# Reshaping a Helical Minibinder Against a GP-PDE Domain

The target was a GP-PDE domain-containing protein from Oscillospiraceae, and the starting design was a 66-residue helical minibinder.

Target sequence: MIFKRYGLIAHRGLHDRARGVPENSLPAFECAVAGGYAIELDIHLTKDGQAVVFHDDTLMRMTGKSGNIKDRTYAELQTLALDGTNCRIPLFQDVLTYVGGRVPLLIELKNKGFPGALEQTFIRLIRGYRGPYIVESFNPLTIWWLRRHAPQIIRGQLACMEYDGMRPGLRTFILSRMLFNCIARPHFISYRLSDITERLSKKCRRQRIPLLCWTVRQKDEFDKARRLCDGAIFEQIRPTLRSF

Starting binder sequence: MDKEDVFVLLYIVIQYLDSIEDGDNIEEAIEKLFDSLEALFKESGLSDDSDAEILFRKIKAAARSN

Structure prediction before any mutation:
């Protein structure tokens, strides 16, 4: 099954800030390929409709510039250095070409609104890609939309108990309990490791839904992931490929 | 609209209510709500001539005049 290849997933590639390898960069993806790890990466849509690989909604942390990635054109983004290095924000299609099916991809779609432009662009760009990939999103509407428009694409629901920038309430209750799963019908679940309980793990196994966790950074977390989960999205460590 | 579309509609309304409670700009929140509802109606196959779509357009026009 495709999920056997997702035991060890390099979070935003195999990045190393101290060695000048930024997250979500071509060198980080090359390092993951060299290590034989699956790659997790994040995509956004630019102002002019280009799919780019980048995690945050805002540009400050990784580029030192103010503003939101969605409000910039790709040409503007090309002028920005990633984390003080010579690396630039990649186009998604360039990353697909670069990885070339050598390792599996776990692709996060970063859309917080009603699905449309990003999801349509993703489907268009991934249509010719022959390497193994699966997709995930925190937005259950994205997962629901993918079920309707591209049901053959393996889709996963990201979730956790507390969401950055969201006040606890009805929406976070719906999201953390994944109440949209009956509609979105994800093939797998990707849940924050610290929020995974024995109950959640057993439920996923009983329902035969693969459970991925994030973000594994140290041995005790890795031991928990091996015990409760089917795959680990990791950073800061270099786990042996056969250890999961 | 089927059952799934109703749940999506409810989630869109919840997002709008959260935006208002968070103190977001009311006019922007209303515009996002209407944009999302319009997109949902197109996704669900509602025609421009349906009673629901006509009513929606009238409500949208009335909201913008205030």
């Amino acid at each position: 099954m495709i999920f056997k290849r997702y035991g060890l997933i390099a979070h935003r590639g195999l990045h190393d800030r101290a060695r000048g390898v930024p997250e979500n960069s071509l060198p980080a993806f090359e390092c993951a390929v060299a290590g034989g790890y699956a790659i997790e990466l994040d995509i956004h849509l630019t102002k002019d409709g280009q799919a780019v690989v980048f995690h945050d909604d805002t540009l400050m942390r990784m580029t030192g510039k103010s503003g939101n990635i969605k409000d910039r054109t790709y040409a503007e983004l090309q002028t920005l250095a990633l984390d003080g290095t010579n690396c630039r924000i990649p186009l998604f299609q360039d990353v697909l070409t670069y990885v070339g099916g050598r390792v599996p991809l776990l692709i996060e779609l970063k859309n917080k609104g009603f699905p449309g432009a990003l999801e349509q662009t993703f489907i268009r760009l991934i249509r010719g890609y022959r390497g193994p990939y699966i997709v995930e999103s925190f937005n259950p509407l994205t997962i629901w939309w993918l079920r309707r428009h591209a049901p053959q694409i393996i889709r996963g629901q990201l979730a956790c108990m507390e969401y950055d920038g969201m006040r606890p309430g009805l929406r976070t209750f719906i999201l953390s309990r994944m109440l949209f799963n009956c509609i979105a019908r994800p093939h797998f679940i990707s849940y924050r490791l610290s929020d995974i309980t024995e109950r959640l793990s057993k439920k996923c196994r009983r329902q035969r839904i693969p459970l991925l966790c994030w973000t594994v950074r140290q041995k005790d977390e890795f031991d928990k992931a091996r015990r409760l989960c089917d795959g680990a999205i990791f950073e800061q460590i270099r786990p042996t490929l056969r250890s999961f | 609209m089927d059952k799934e579309d109703v749940f999506v509609l409810l989630y869109i309304v919840i997002q709008y209510l959260d935006s208002i409670e968070d103190g977001d700009n009311i006019e922007e929140a209303i515009e996002k709500l209407f944009d999302s509802l319009e997109a949902l109606f197109k996704e669900s196959g509602l025609s421009d001539d349906s009673d629901a779509e006509i009513l929606f357009r009238k409500i949208k026009a009335a909201a913008r005049s205030n």

The binder's first helix laid F7, V8, Y11 and I14 along a largely hydrophobic target surface that included L141, W144, I174, F180 and I183. Acidic binder residues at either end met the target's R147, R148, R167 and R171, while the second helix rested on its F114.

All structures and effects described here are unverified predictions from a structural model. Each mutant was compared with its parent, the best design up to that point.

## 1. E4Y, F7M, V8L and A39G

In the parent, E4 formed salt bridges with the target's R147 and R148, and both E4 and F7 touched its I183. V8 lay against target residues L141 and W144, and A39 against F114.

Incorporating these mutations was predicted to reduce affinity sharply, and no reliable binding mode emerged. Lost charge pairing, crowding at position 8 or a helix loosened by glycine could each have contributed.

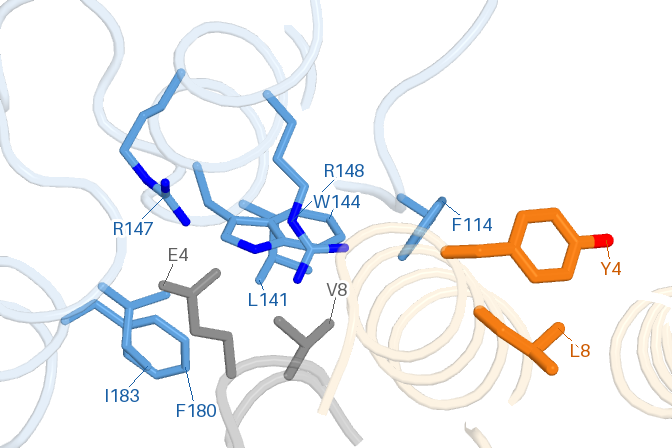
E4Y and V8L overlaid on the parent's pose near target W144, R147 and R148, with old side chains gray, new ones orange and target residues blue. Throughout, dashed lines are the polar contacts of just the one model drawn; only those that persist from model to model count as bonds in the text.

## 2. F7V, Y11T, I12N and Q15N

Y11 reached across the target's P140, L141, R171, I174, L175 and F180. F7 touched target I183, I12 touched F114, and Q15 only grazed K112, L141 and R171.

Scoring this mutant suggested far poorer binding, and its position on the target was uncertain. Smaller or more polar side chains probably left the hydrophobic surface poorly covered.

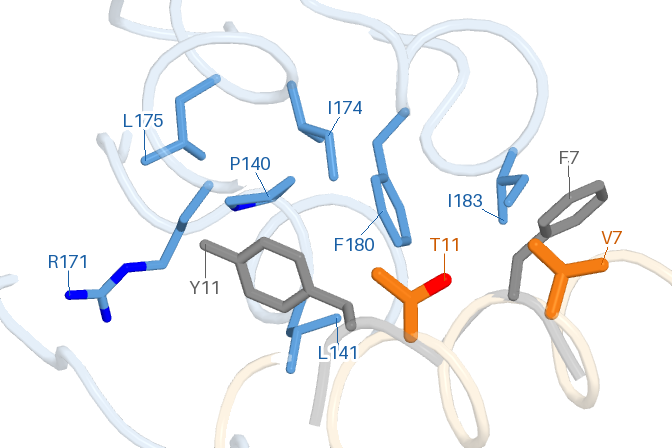
Y11T and F7V overlaid on the parent's pose, with target L141, I174, F180 and I183.

## 3. D2W, F7M, Y11F and D18W

D2 and D18 paired with the target's R148 and R171, respectively. Between them, F7 and Y11 covered the hydrophobic patch.

Set against the parent, this mutant was a much weaker predicted binder, with no dependable placement. Two salt bridges had been exchanged for bulky rings, so the loss could not be pinned on the missing tyrosine hydroxyl.

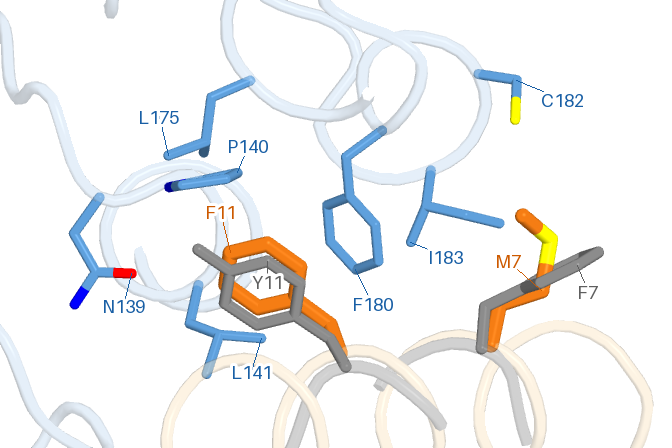
Y11F and F7M beside target P140, L141, F180 and I183.

## 4. S36L and E43R

On the second helix, S36 brushed the target's F114. E43 lay against target W144 and H149, hydrogen-bonded to H149 and formed a salt bridge with R148.

These mutations were expected to lower affinity greatly, and the model could not settle on a complex. Placing an arginine near the target's R148 plausibly turned attraction into repulsion, although S36L may have shared the blame.

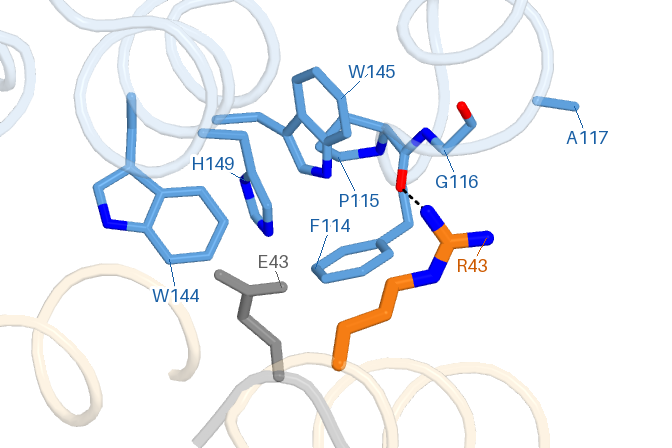
E43R near target F114, W144 and H149.

## 5. E4Y, F7W, Y11I and Q15W

E4 paired with the target's R147 and R148, F7 and Y11 supplied hydrophobic contact, and Q15 lightly touched K112, L141 and R171.

The calculation suggested much poorer binding and gave no trustworthy orientation. Isoleucine lacks the reach of tyrosine, and added bulk nearby presumably could not make up for it.

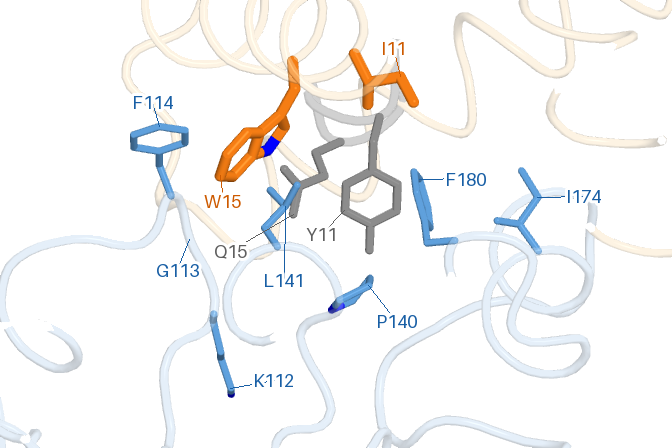
Y11I and Q15W among target K112, F114, L141 and F180.

## 6. D2E, D5Y, I12F and S36M

D2 and D5 both formed salt bridges with the target's R148. I12 rested on its F114, which S36 scarcely reached.

This mutant was modelled as a far weaker binder than the parent and lacked a well-defined pose. Two larger side chains may have crowded the target's F114, while D5Y removed a charge partner for R148.

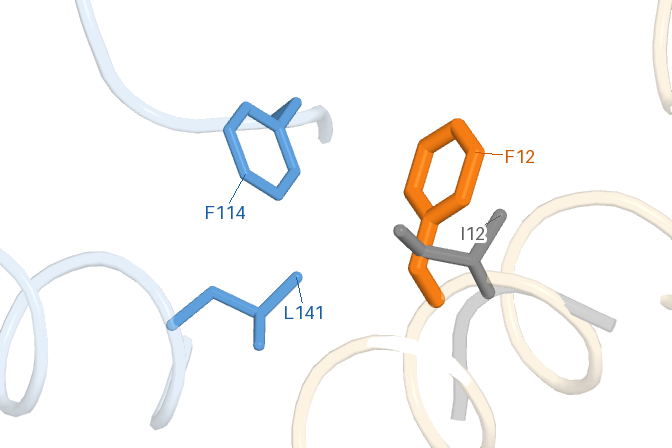
I12F beside target F114 and L141.

## 7. D5A, F7M, Q15M and E43L

D5 and E43 shared the target's R148, and E43 also hydrogen-bonded to its H149. F7 met target I183, while Q15 made only glancing contacts.

Incorporating the set was predicted to cut affinity severely, leaving the interface unresolved. A likely cost was the removal of two carboxylates from around one arginine.

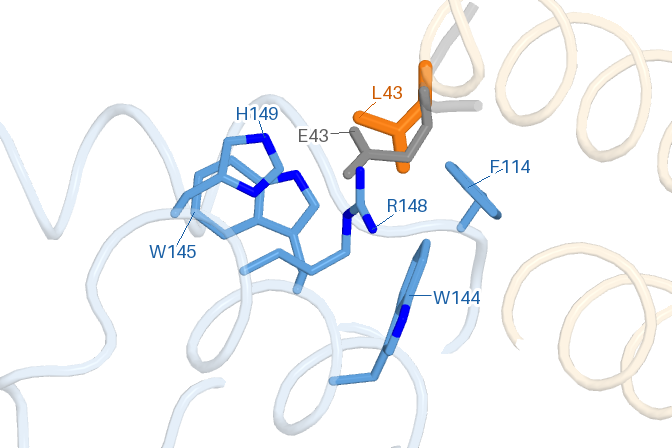
E43L near target W144, R148 and H149.

## 8. Y11L and I14A

Y11 spanned the target surface from P140 to F180, and I14, one helical turn along, lay on the target's L170 and R171.

Scoring the pair suggested far poorer binding, without a credible docked arrangement. Both replacements were hydrophobic but smaller, which implied that this region needed volume and shape as well as nonpolar character.

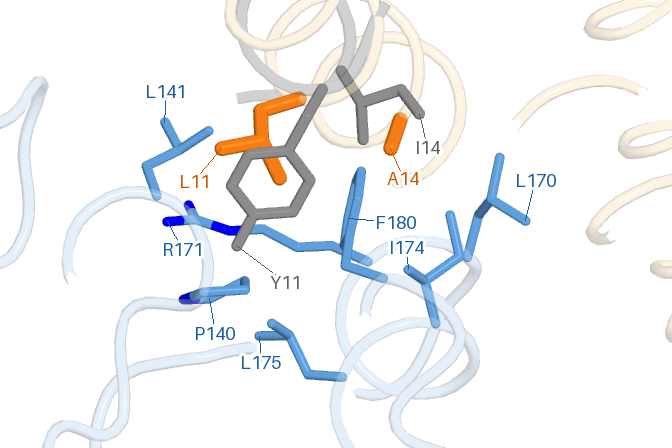
Y11L and I14A facing target L141, L170, R171 and I174.

## 9. F7L, D22N, K32F and S36N

F7 touched the target's I183, and D22 paired with its R167. K32 had no persistent partner, and S36 skimmed target F114.

Against the parent, this mutant was a stronger predicted binder, and it became the new parent. L7 reached both F180 and I183 of the target, F32 settled on G113, and N36 lay against F114 while hydrogen-bonding to its backbone. N22 gave up the salt bridge, only grazing G165 and R167.

Elsewhere, binder E4 gained a hydrogen bond to W144, Y11 traded packing on R171 for a hydrogen bond, and E43 reached F114. A firmer hold on the target's F114 loop was a plausible explanation, though no mutation was tested alone.

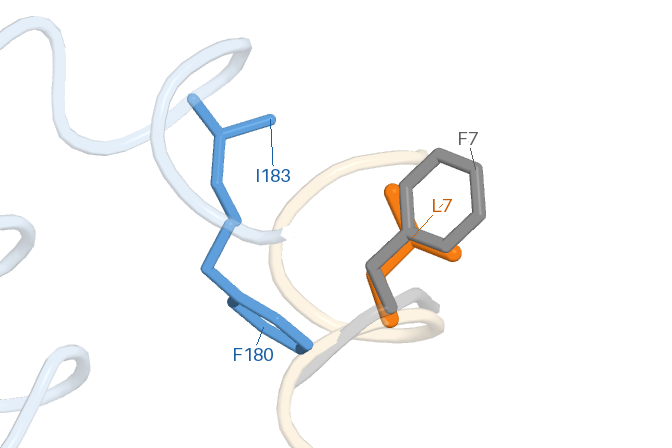
F7L beside target F180 and I183.

## 10. E43Y and E53M

E43 touched the target's F114 and W144 and made polar contacts with R148 and H149. E53, on the third helix, had no regular target contact.

Incorporating both was predicted to leave affinity essentially unaltered, so the parent was kept. Y43 packed against all four target residues and hydrogen-bonded to R148, while M53 stayed clear. Binder N22 gained a hydrogen bond to the G165 backbone, but I12 lost F114. Tyrosine's ring and hydroxyl may have offset the lost salt bridge.

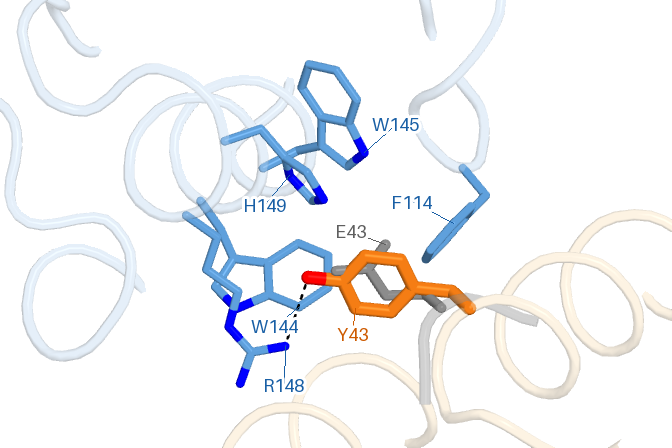
E43Y among target F114, W144, R148 and H149.

## 11. D5Y and I12T

D5 formed a salt bridge with the target's R148, and I12 packed against its F114.

The computed result suggested poorer binding. Y5 lay against target W144 and R148 and hydrogen-bonded to the latter, but T12 left F114 and merely brushed L141. Binder E43 also lost its contact with W144. The new aromatic packing apparently did not repay the loss of a charge pair and a hydrophobic contact.

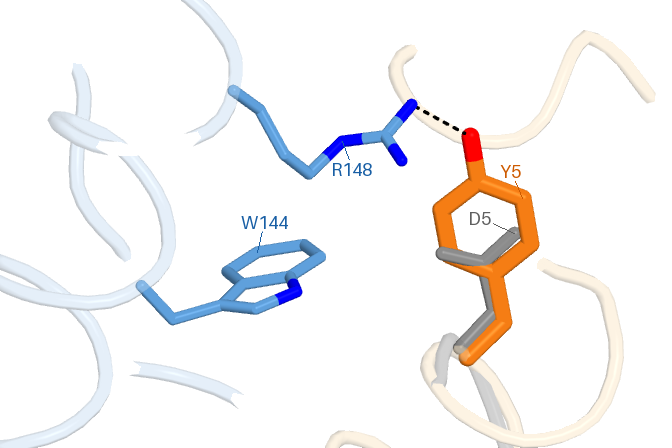
D5Y beside target W144 and R148.

## 12. E4A, Q15E, E21K and L40F

E4 engaged the target's W144, R147, R148 and I183. Q15 hydrogen-bonded to the backbone of target K112 and lay on R171. E21 bonded through its own backbone to R167, and L40 touched F114.

Relative to the parent, the mutant was a weaker predicted binder. A4 retained only I183, and binder D2 lost its salt bridge to R148. E15 gained a salt bridge with R171 but gave up K112, K21 bonded to the P168 backbone, and F40 stayed on F114. The polar contacts lost probably outweighed those gained.

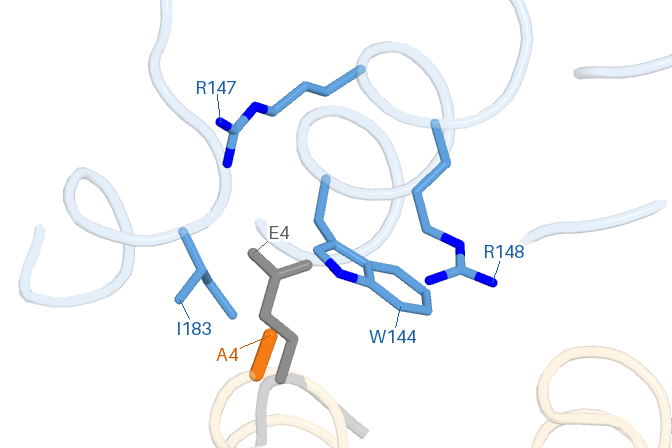
E4A near target W144, R147, R148 and I183.

## 13. L7H and V8Q

L7 packed against the target's F180 and I183, and V8 against its F114, L141 and W144.

These mutations were expected to reduce affinity drastically, and no convincing complex formed in the model. Polar groups buried here would probably shed water without finding hydrogen-bonding partners.

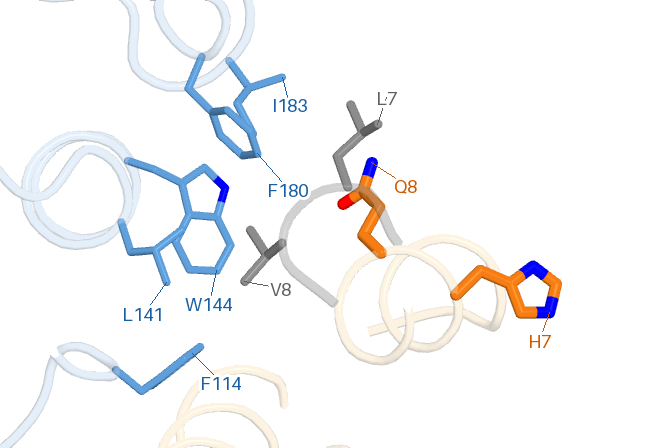
V8Q and L7H overlaid on the parent's pose near target L141, W144, F180 and I183.

## 14. D18S and E53M

D18 lay against the target's R171 and formed a salt bridge with it. E53 made no lasting contact with the target.

Scoring this pair suggested better binding, and both mutations were carried forward. S18 still touched R171 without the charge pair, and binder N22 gained hydrogen bonds to the backbones of target G165 and R167. The smaller serine may have let the helix end settle against that loop. The contacts revealed no role for M53, but an indirect one could not be excluded.

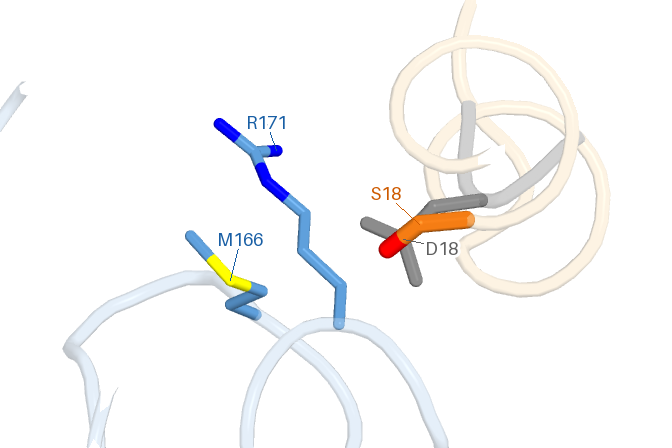
D18S near target M166 and R171.

## 15. Q15D and N36V

Q15 and N36 hydrogen-bonded to the target backbone at K112 and F114, respectively, and packed against R171 and F114.

Set against the parent, this mutant was a far weaker predicted binder whose placement was unreliable. Aspartate is shorter than glutamine and lacks its amide donor, and valine's side chain cannot hydrogen-bond, so both links to the loop were probably broken.

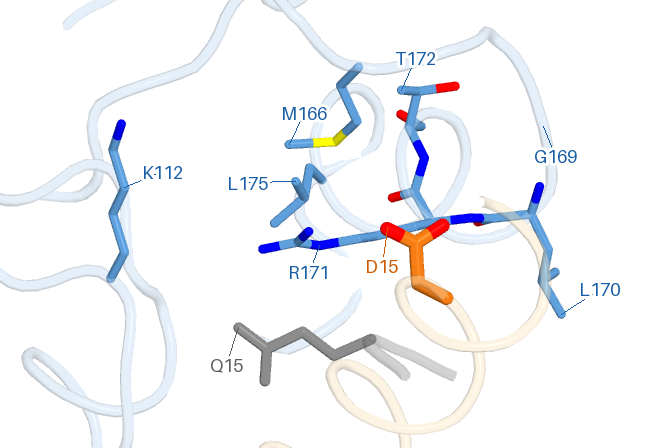
Q15D overlaid on the parent's pose near target K112 and R171.

## The resulting design and what the target favored

Mutant 14 was the best overall, carrying F7L, D18S, D22N, K32F, S36N and E53M. Its interface was modelled with confidence, and its predicted binding was far better than that of the starting design.

Final binder sequence: MDKEDVLVLLYIVIQYLSSIENGDNIEEAIEFLFDNLEALFKESGLSDDSDAMILFRKIKAAARSN

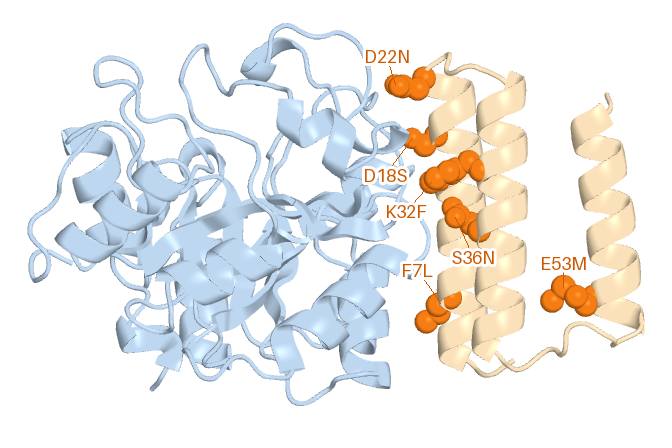
The final complex, with the target pale blue, the binder pale orange and side chains that differ from the start as orange spheres.

Because mutations always came in groups, preferences at single positions remained inferences. The predictions favored a hydrophobic ridge of binder L7, V8, Y11, I12 and I14, with tyrosine at its center covering the target's P140, L141, I174, L175 and F180. Every mutant that replaced Y11, or introduced a polar residue along this ridge, fared worse.

Around the target's R147 and R148, the predictions favored acidic residues at binder positions 4 and 5, and glutamate or tyrosine at 43. Along the target's loops they favored the neutral amides Q15, N22 and N36, which bonded to backbone, together with a small serine at 18 and F32 against G113. The salt bridges at 18 and 22 appeared dispensable. The changes to avoid were shrinking the ridge, stripping acids from around R148 or placing a positive charge there, and putting hydrophobic side chains at 15 or 36.